# Nanobody variants against an actinomycete YdhG-like domain

A site that mixes aromatic rings with amides and arginines asks two things of a binder: it has to cover hydrophobic surface, and it has to leave the neighboring polar groups with suitable partners. The strands and loops of a YdhG-like domain-containing protein from Actinomycetes posed this problem for a series of nanobody (VHH) variants. Every complex was a computed model, and every outcome was predicted from those models rather than measured.

Target sequence: MATVDEFLDSLSPREHRAKLEEILNWVARTWPEMELVVKWNQPMFLHHGTFIIGFSAFPKNIAVAPEPALIDRMRGDIEASGYTTTQRLFRIGWTDPIDYSLLTRIIETQISEKATVTTLWRP

Starting nanobody: EVQLVESGGGLVQPGGSLTLSCAASGFTFSISRMAWYRQAPGKKRELVAFIISSGHTTYMDSVKGRFTISRDNAKNSVYLQMNSLRAEDTAVYYCAAFDPELFQESWGQGTLVTVSS

Here is the predicted structure of the unmutated complex.
Amino acid sequence: MATVDEFLDSLSPREHRAKLEEILNWVARTWPEMELVVKWNQPMFLHHGTFIIGFSAFPKNIAVAPEPALIDRMRGDIEASGYTTTQRLFRIGWTDPIDYSLLTRIIETQISEKATVTTLWRP
Amino acid sequence: EVQLVESGGGLVQPGGSLTLSCAASGFTFSISRMAWYRQAPGKKRELVAFIISSGHTTYMDSVKGRFTISRDNAKNSVYLQMNSLRAEDTAVYYCAAFDPELFQESWGQGTLVTVSS
Repeated sequence: MATVDEFLDSLSPREHRAKLEEILNWVARTWPEMELVVKWNQPMFLHHGTFIIGFSAFPKNIAVAPEPALIDRMRGDIEASGYTTTQRLFRIGWTDPIDYSLLTRIIETQISEKATVTTLWRP
Repeated sequence: EVQLVESGGGLVQPGGSLTLSCAASGFTFSISRMAWYRQAPGKKRELVAFIISSGHTTYMDSVKGRFTISRDNAKNSVYLQMNSLRAEDTAVYYCAAFDPELFQESWGQGTLVTVSS
């Protein structure tokens, strides 16, 4: 089973590792009640067994996945921070600043909306 | 629509071989992680073999050396070659996929493998 350190060690160059590690550590410290797991070789944060937010590494960017319903509702805010969006994720370029205020709003919205969800994904 | 369709299950004697196939559609197969899981009666579903887009593979300990996962990106298919089959390998085998561009996992309906004399 892959660990978070194994995921991070797979990233190249070292600057990509450092940036993604910074985000993962910040989320883990800010919401210690969430569990960081690696599923499908992707880091994911869970709250009481339900998915809150996940991360992927692509050559040009970090992809952040807070589920499509959230993207749909917060697209304007996400794009105002300078990130491009798809229907299911948004992209933080490797040289882009990390908007921690945006991430806070996203994660707290997901926790609140999924407070009664007992499945991994939204139904 | 994402679809994963397994085939190749059946009854086989101990020591025998089977090849499972999974035909995939509705997502970007070439970048996706693919896996075979299995579930024996009364047991939890467990990961059998996993293959990432680069071709790197991982196996559960009890199948190492006996099972081989492979993928064919031109045919959007993943395979599980099962050799030296044992009674403990009896299970429903599921093809599963994760598309990192969709951040979405998908599951097939399963194919039954029975290893019995």

Each step was made on the parent, meaning the best design up to that point, and compared with it. Numbering is sequential along each chain and follows no antibody scheme.

## CDR3 and CDR1

In step 1, E101→D ranked far worse than the starting design. In CDR3, E101 had rested against target F58. Aspartate keeps the charge with a shorter reach, but the variant could not be placed reliably on the target, so its contacts offered no explanation.

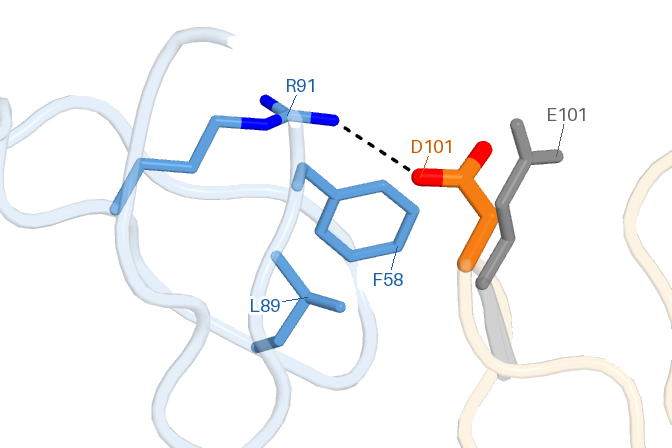
E101→D near target F58, L89 and R91, with the old side chain in gray, the new one in orange and target residues in blue. These views use one predicted model apiece and draw its polar contacts as dashes; the text goes by what most predictions agree on, which may be fewer bonds.

Step 2, R33→V/F98→L/F103→M, was strongly disfavored by the calculation. In CDR1, R33 had hydrogen-bonded to the backbone of target W40. In CDR3, F98 had covered target W40, Q42 and M44, while F103 sat in a pocket formed by target Q42, M44, F51, G54, F55, A65 and W121. No dependable complex emerged. Losing both rings may have mattered, though the substitutions were not separated here.

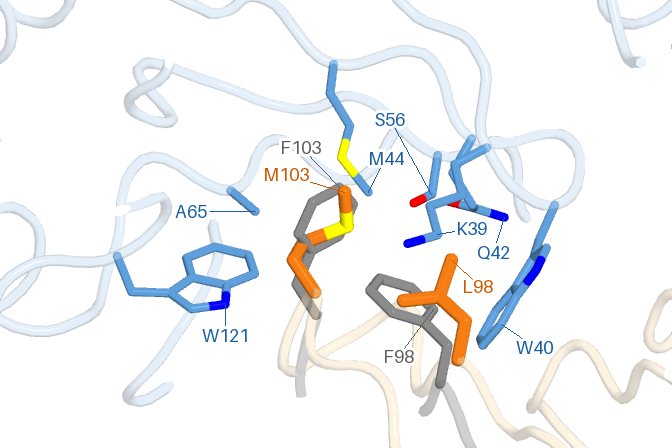
F103→M and F98→L among target K39, W40, Q42, M44, S56, A65 and W121.

R33→N, in step 3, ranked far better and became the parent. Asparagine kept the hydrogen bond to the target W40 backbone without arginine's packing on that residue, and binder Q104 gained a hydrogen bond to target R88. A short, neutral side chain may have supplied the backbone bond at a lower cost in flexibility.

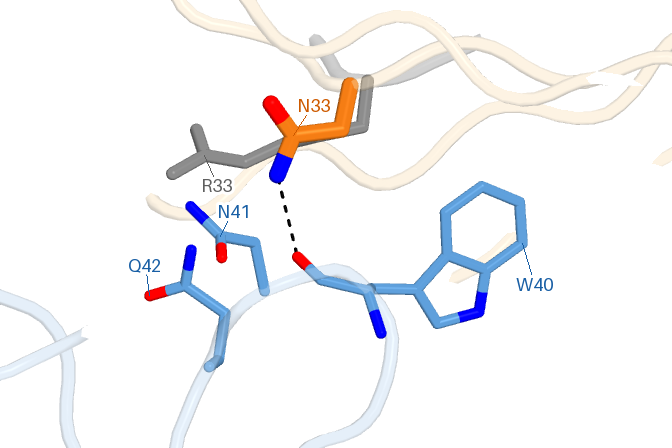
R33→N beside target W40, N41 and Q42.

## The target's strand face and its edges

In step 4, F103→N scored far below the parent. The phenyl ring had spanned the pocket around target M44, F51 and A65, whereas the asparagine variant had no credible binding arrangement. A small amide was probably a poor replacement in such largely nonpolar surroundings.

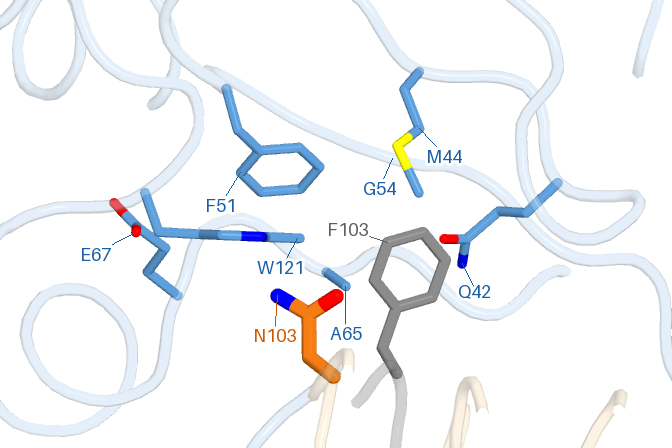
F103→N with target Q42, M44, F51, G54, A65, E67 and W121.

Step 5 combined A35→I/F103→W/Q104→D and greatly underperformed in silico. W103 kept most of the pocket contacts but exchanged target W121 for L89. I35 in CDR1 only grazed target W40, where alanine had packed, and D104 in CDR3 lost the hydrogen bond and most of the contact with target R88. Binder Y37 and A96 also came away from W40, and binder F98 from target M44. Added bulk may have shifted the interface, but no single substitution could be blamed.

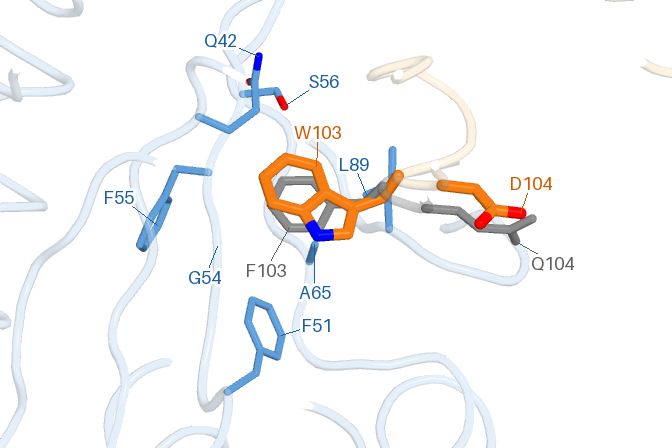
F103→W and Q104→D with target Q42, F51, G54, F55, S56, A65 and L89.

F98→Y, in step 6, was expected to reduce affinity sharply. Phenylalanine had lain against target W40, Q42 and M44, and adding a hydroxyl left the model without a trustworthy placement. The ring's tip may have had neither room nor a partner for a polar group.

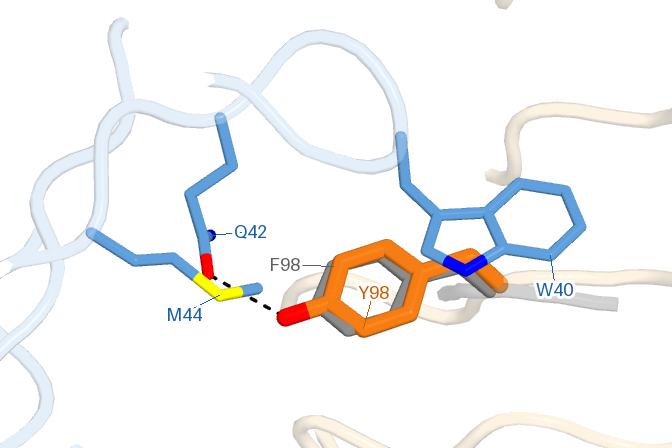
F98→Y next to target W40, Q42 and M44.

In step 7, P100→T ranked worse. This CDR3 proline had leaned on target F58, whereas threonine only skimmed target Q42, S56 and F58. Binder Q104 also lost its hydrogen bond to target R88, suggesting that proline helped shape the loop as well as covering the aromatic ring.

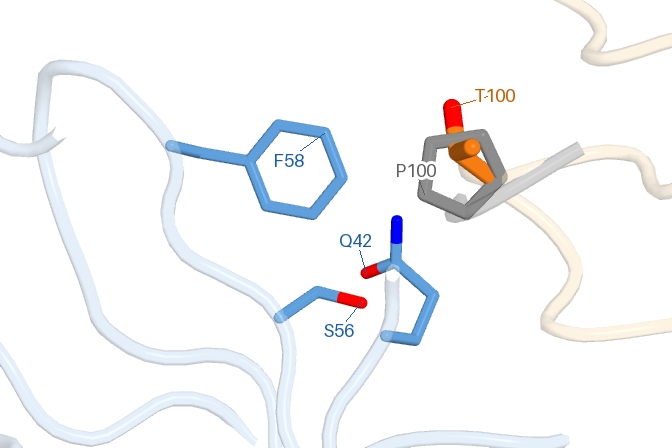
P100→T near target Q42, S56 and F58.

The calculation heavily disfavored step 8, N33→W/E101→L/F103→L. The parent's residues had supplied, respectively, the bond to the target W40 backbone, contact with target F58 and the ring in the pocket. The variant's position on the target was too uncertain to tell which change mattered most.

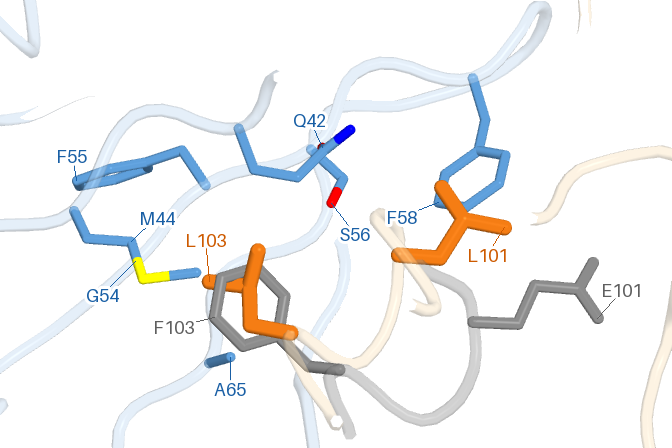
F103→L and E101→L, with the variant laid onto the parent's pose, near target Q42, M44, G54, F55, S56, F58 and A65.

## CDR2 beside target W40 and N41

Step 9, F50→P, ranked about level with the parent and was not carried forward. In CDR2, F50 had touched target W40 and N41. Proline made no lasting contact, and binder I52 lost its packing against N41, so these contacts apparently contributed little.

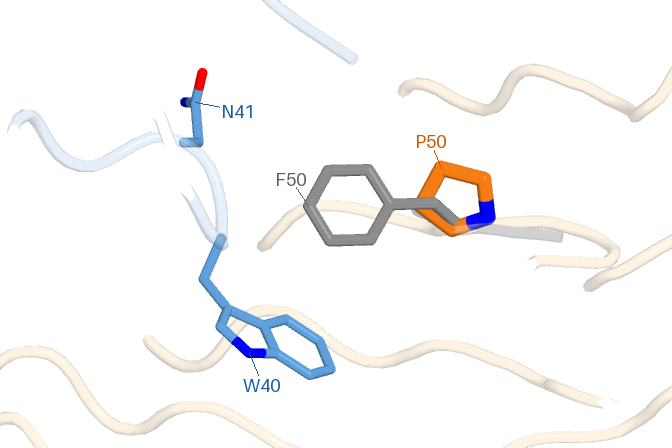
F50→P beside target W40 and N41.

F50→V, in step 10, scored below the parent. Valine gave up the ring's contacts with target W40 and N41 and merely brushed target M1. That loss alone did not explain the result, since proline had shed the same contacts without penalty.

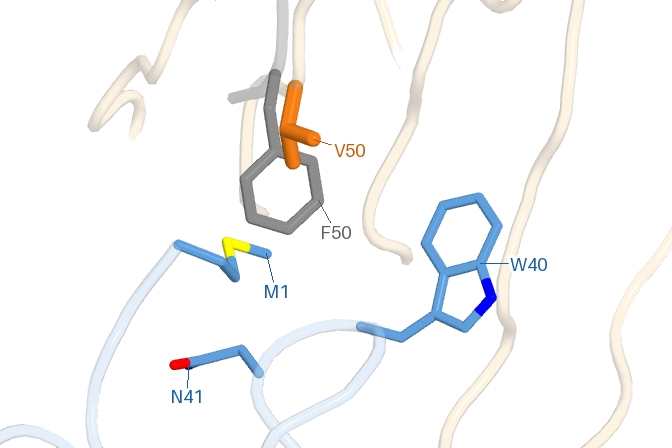
F50→V with target M1, W40 and N41.

In step 11, F50→I was expected to leave affinity about unchanged. Isoleucine retained contact with target W40 but not N41. The position showed no simple trend with side-chain size, and the parent kept F50.

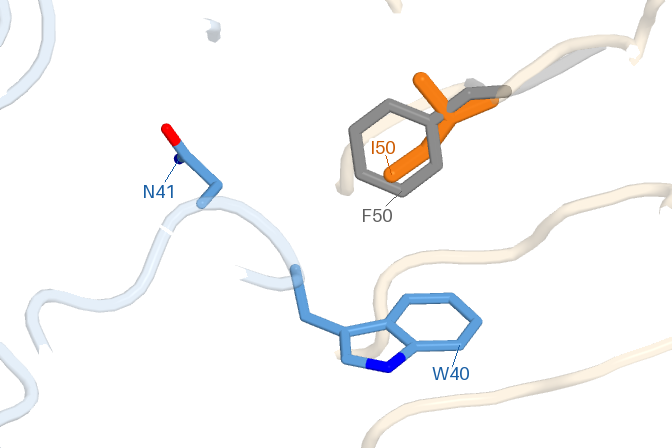
F50→I next to target W40 and N41.

## The target loops at R88 and W40

The calculation showed no clear preference for step 12, L102→V, and leucine stayed. Both versions of this CDR3 residue lay against target R88 and hydrogen-bonded to it through their own backbone, although binder Q104 lost its bond to R88 in the variant. An interaction made by the main chain plausibly left some freedom in the side chain.

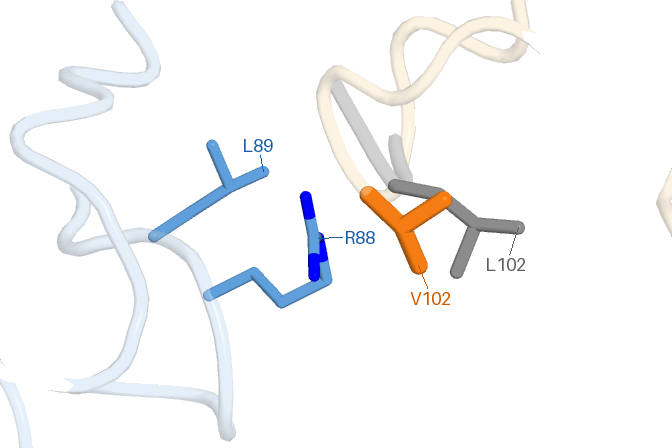
L102→V near target R88 and L89.

A35→Y, in step 13, outperformed the parent in silico and was carried forward with N33. Alanine had only packed against target W40, while tyrosine also hydrogen-bonded to the W40 backbone and to target N41. Binder framework residue W107 gained contact with W40 too. In exchange, binder N33 lost its bond to W40, F50 its packing on W40, and I52 its packing on N41. A ring tipped with a hydroxyl seemed to suit this partly aromatic, partly polar loop well enough to outweigh those losses.

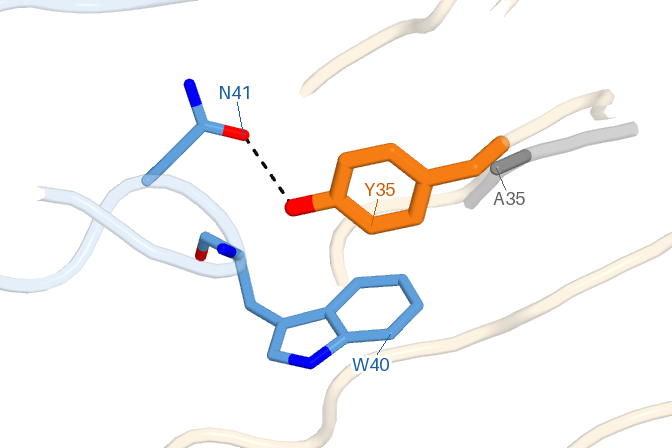
A35→Y beside target W40 and N41.

## CDR3 across the strands, with CDR1 and CDR2

In step 14, F103→M ranked far worse. Phenylalanine had contacted the pocket from target Q42 and M44 across to W121, and with methionine no convincing complex was found. Hydrophobicity alone appeared insufficient, pointing to a need for the ring's flat, rigid shape.

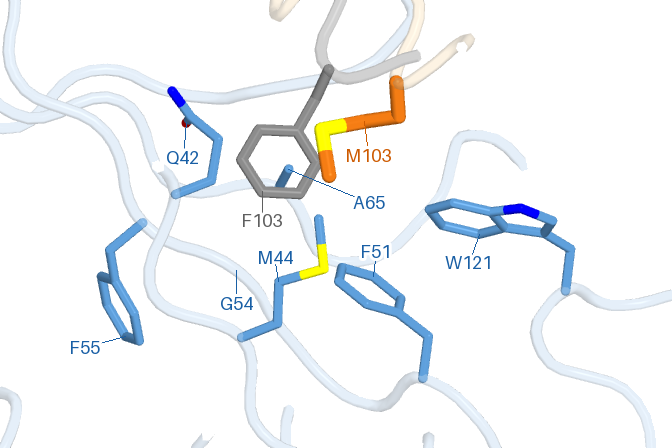
F103→M among target Q42, M44, F51, G54, F55, A65 and W121.

Step 15, E101→V, scored far below the parent. Valine rested on target F58 just as glutamate had, so the contacts did not account for the drop. Loss of the charge or branching near the backbone may have contributed.

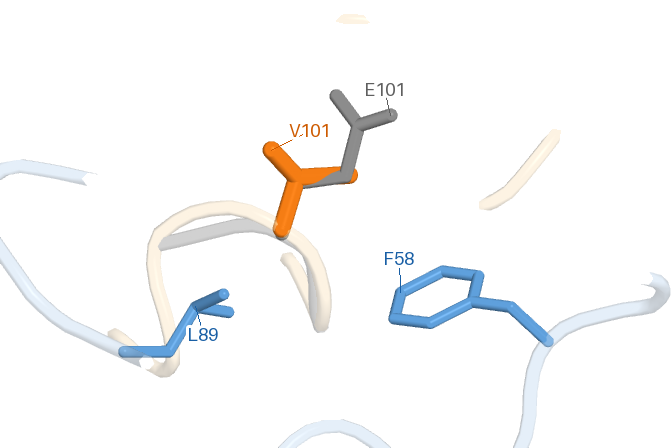
E101→V near target F58 and L89.

In step 16, M34→L/H56→K/E101→D was expected to enhance affinity and became the parent. Binder positions 34 in CDR1 and 56 in CDR2 made no persistent target contact before or after. D101 stayed against target F58 and added a salt bridge to target R91, while the backbone of binder P100 gained a hydrogen bond to target S56. The salt bridge was a plausible contributor, yet E101→D alone had ranked far worse in step 1. Its effect may therefore have depended on N33, Y35 or the accompanying substitutions, and the gain could be credited only to the set.

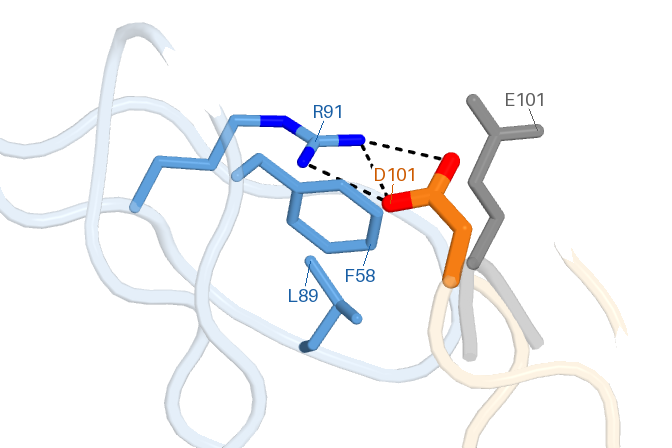
E101→D with target F58, L89 and R91.

Step 17, I52→L/F98→Y/D101→T, underperformed in silico by a wide margin. In the parent, I52 of CDR2 had lightly touched target M1 and N41, F98 had covered target W40, Q42, M44 and W121, and D101 had paired with target R91. The variant yielded no reliable arrangement. F98→Y was a likely contributor, given step 6, but the other substitutions could have added to the loss.

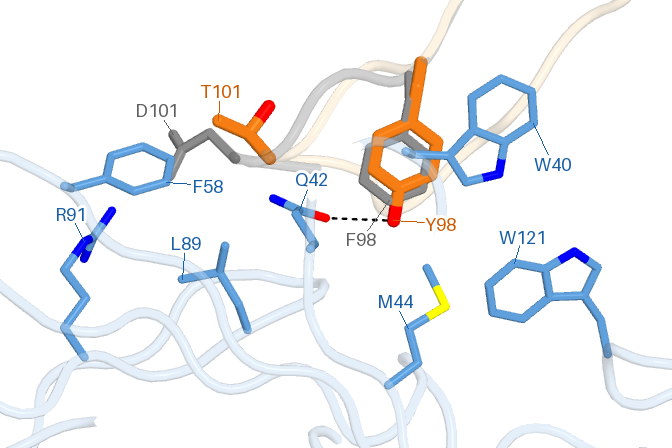
F98→Y and D101→T with target W40, Q42, M44, F58, L89, R91 and W121.

## The whole interface

The best design came from step 16 and carried R33→N/M34→L/A35→Y/H56→K/E101→D. It ranked far better than the start, and its interface was predicted with confidence, with the bond from binder N33 to the target W40 backbone present again.

Final nanobody: EVQLVESGGGLVQPGGSLTLSCAASGFTFSISNLYWYRQAPGKKRELVAFIISSGKTTYMDSVKGRFTISRDNAKNSVYLQMNSLRAEDTAVYYCAAFDPDLFQESWGQGTLVTVSS

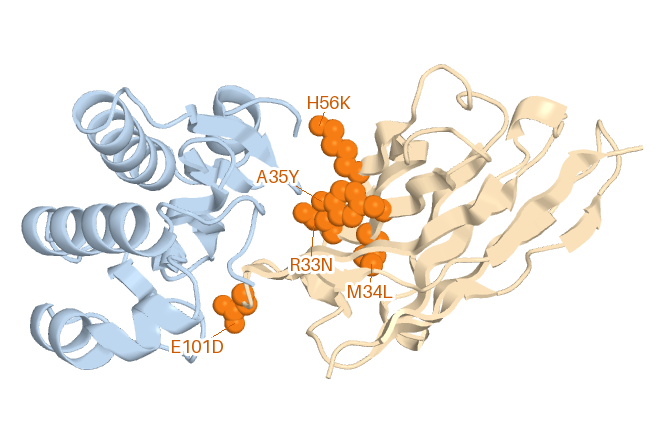
The whole final complex, with the target in pale blue, the binder in pale orange and side chains that differ from the start as orange spheres.

The predictions favored a binder that enclosed target W40 and satisfied the polar groups around it. Binder Y35, Y37, A96, F98 and W107 surrounded that residue, N33 and Y35 bonded to its backbone, and E105 hydrogen-bonded to both target W40 and W121. Asparagine at 33 and tyrosine at 35 each helped as single substitutions, while Y37, A96, E105 and W107 were never varied.

Across the strands, the calculation favored phenylalanine at binder positions 98 and 103 and proline at 100. It preferred an acidic residue at 101, with aspartate pairing with target R91 in the final background. Binder L102 and Q104 held target R88, and valine was tolerated at 102. Binder position 50 accepted proline or isoleucine, although valine was disfavored. The clearest changes to avoid, by these predictions, were a hydroxyl on F98, a polar or flexible replacement for F103, valine at 101 and, less severely, threonine at 100.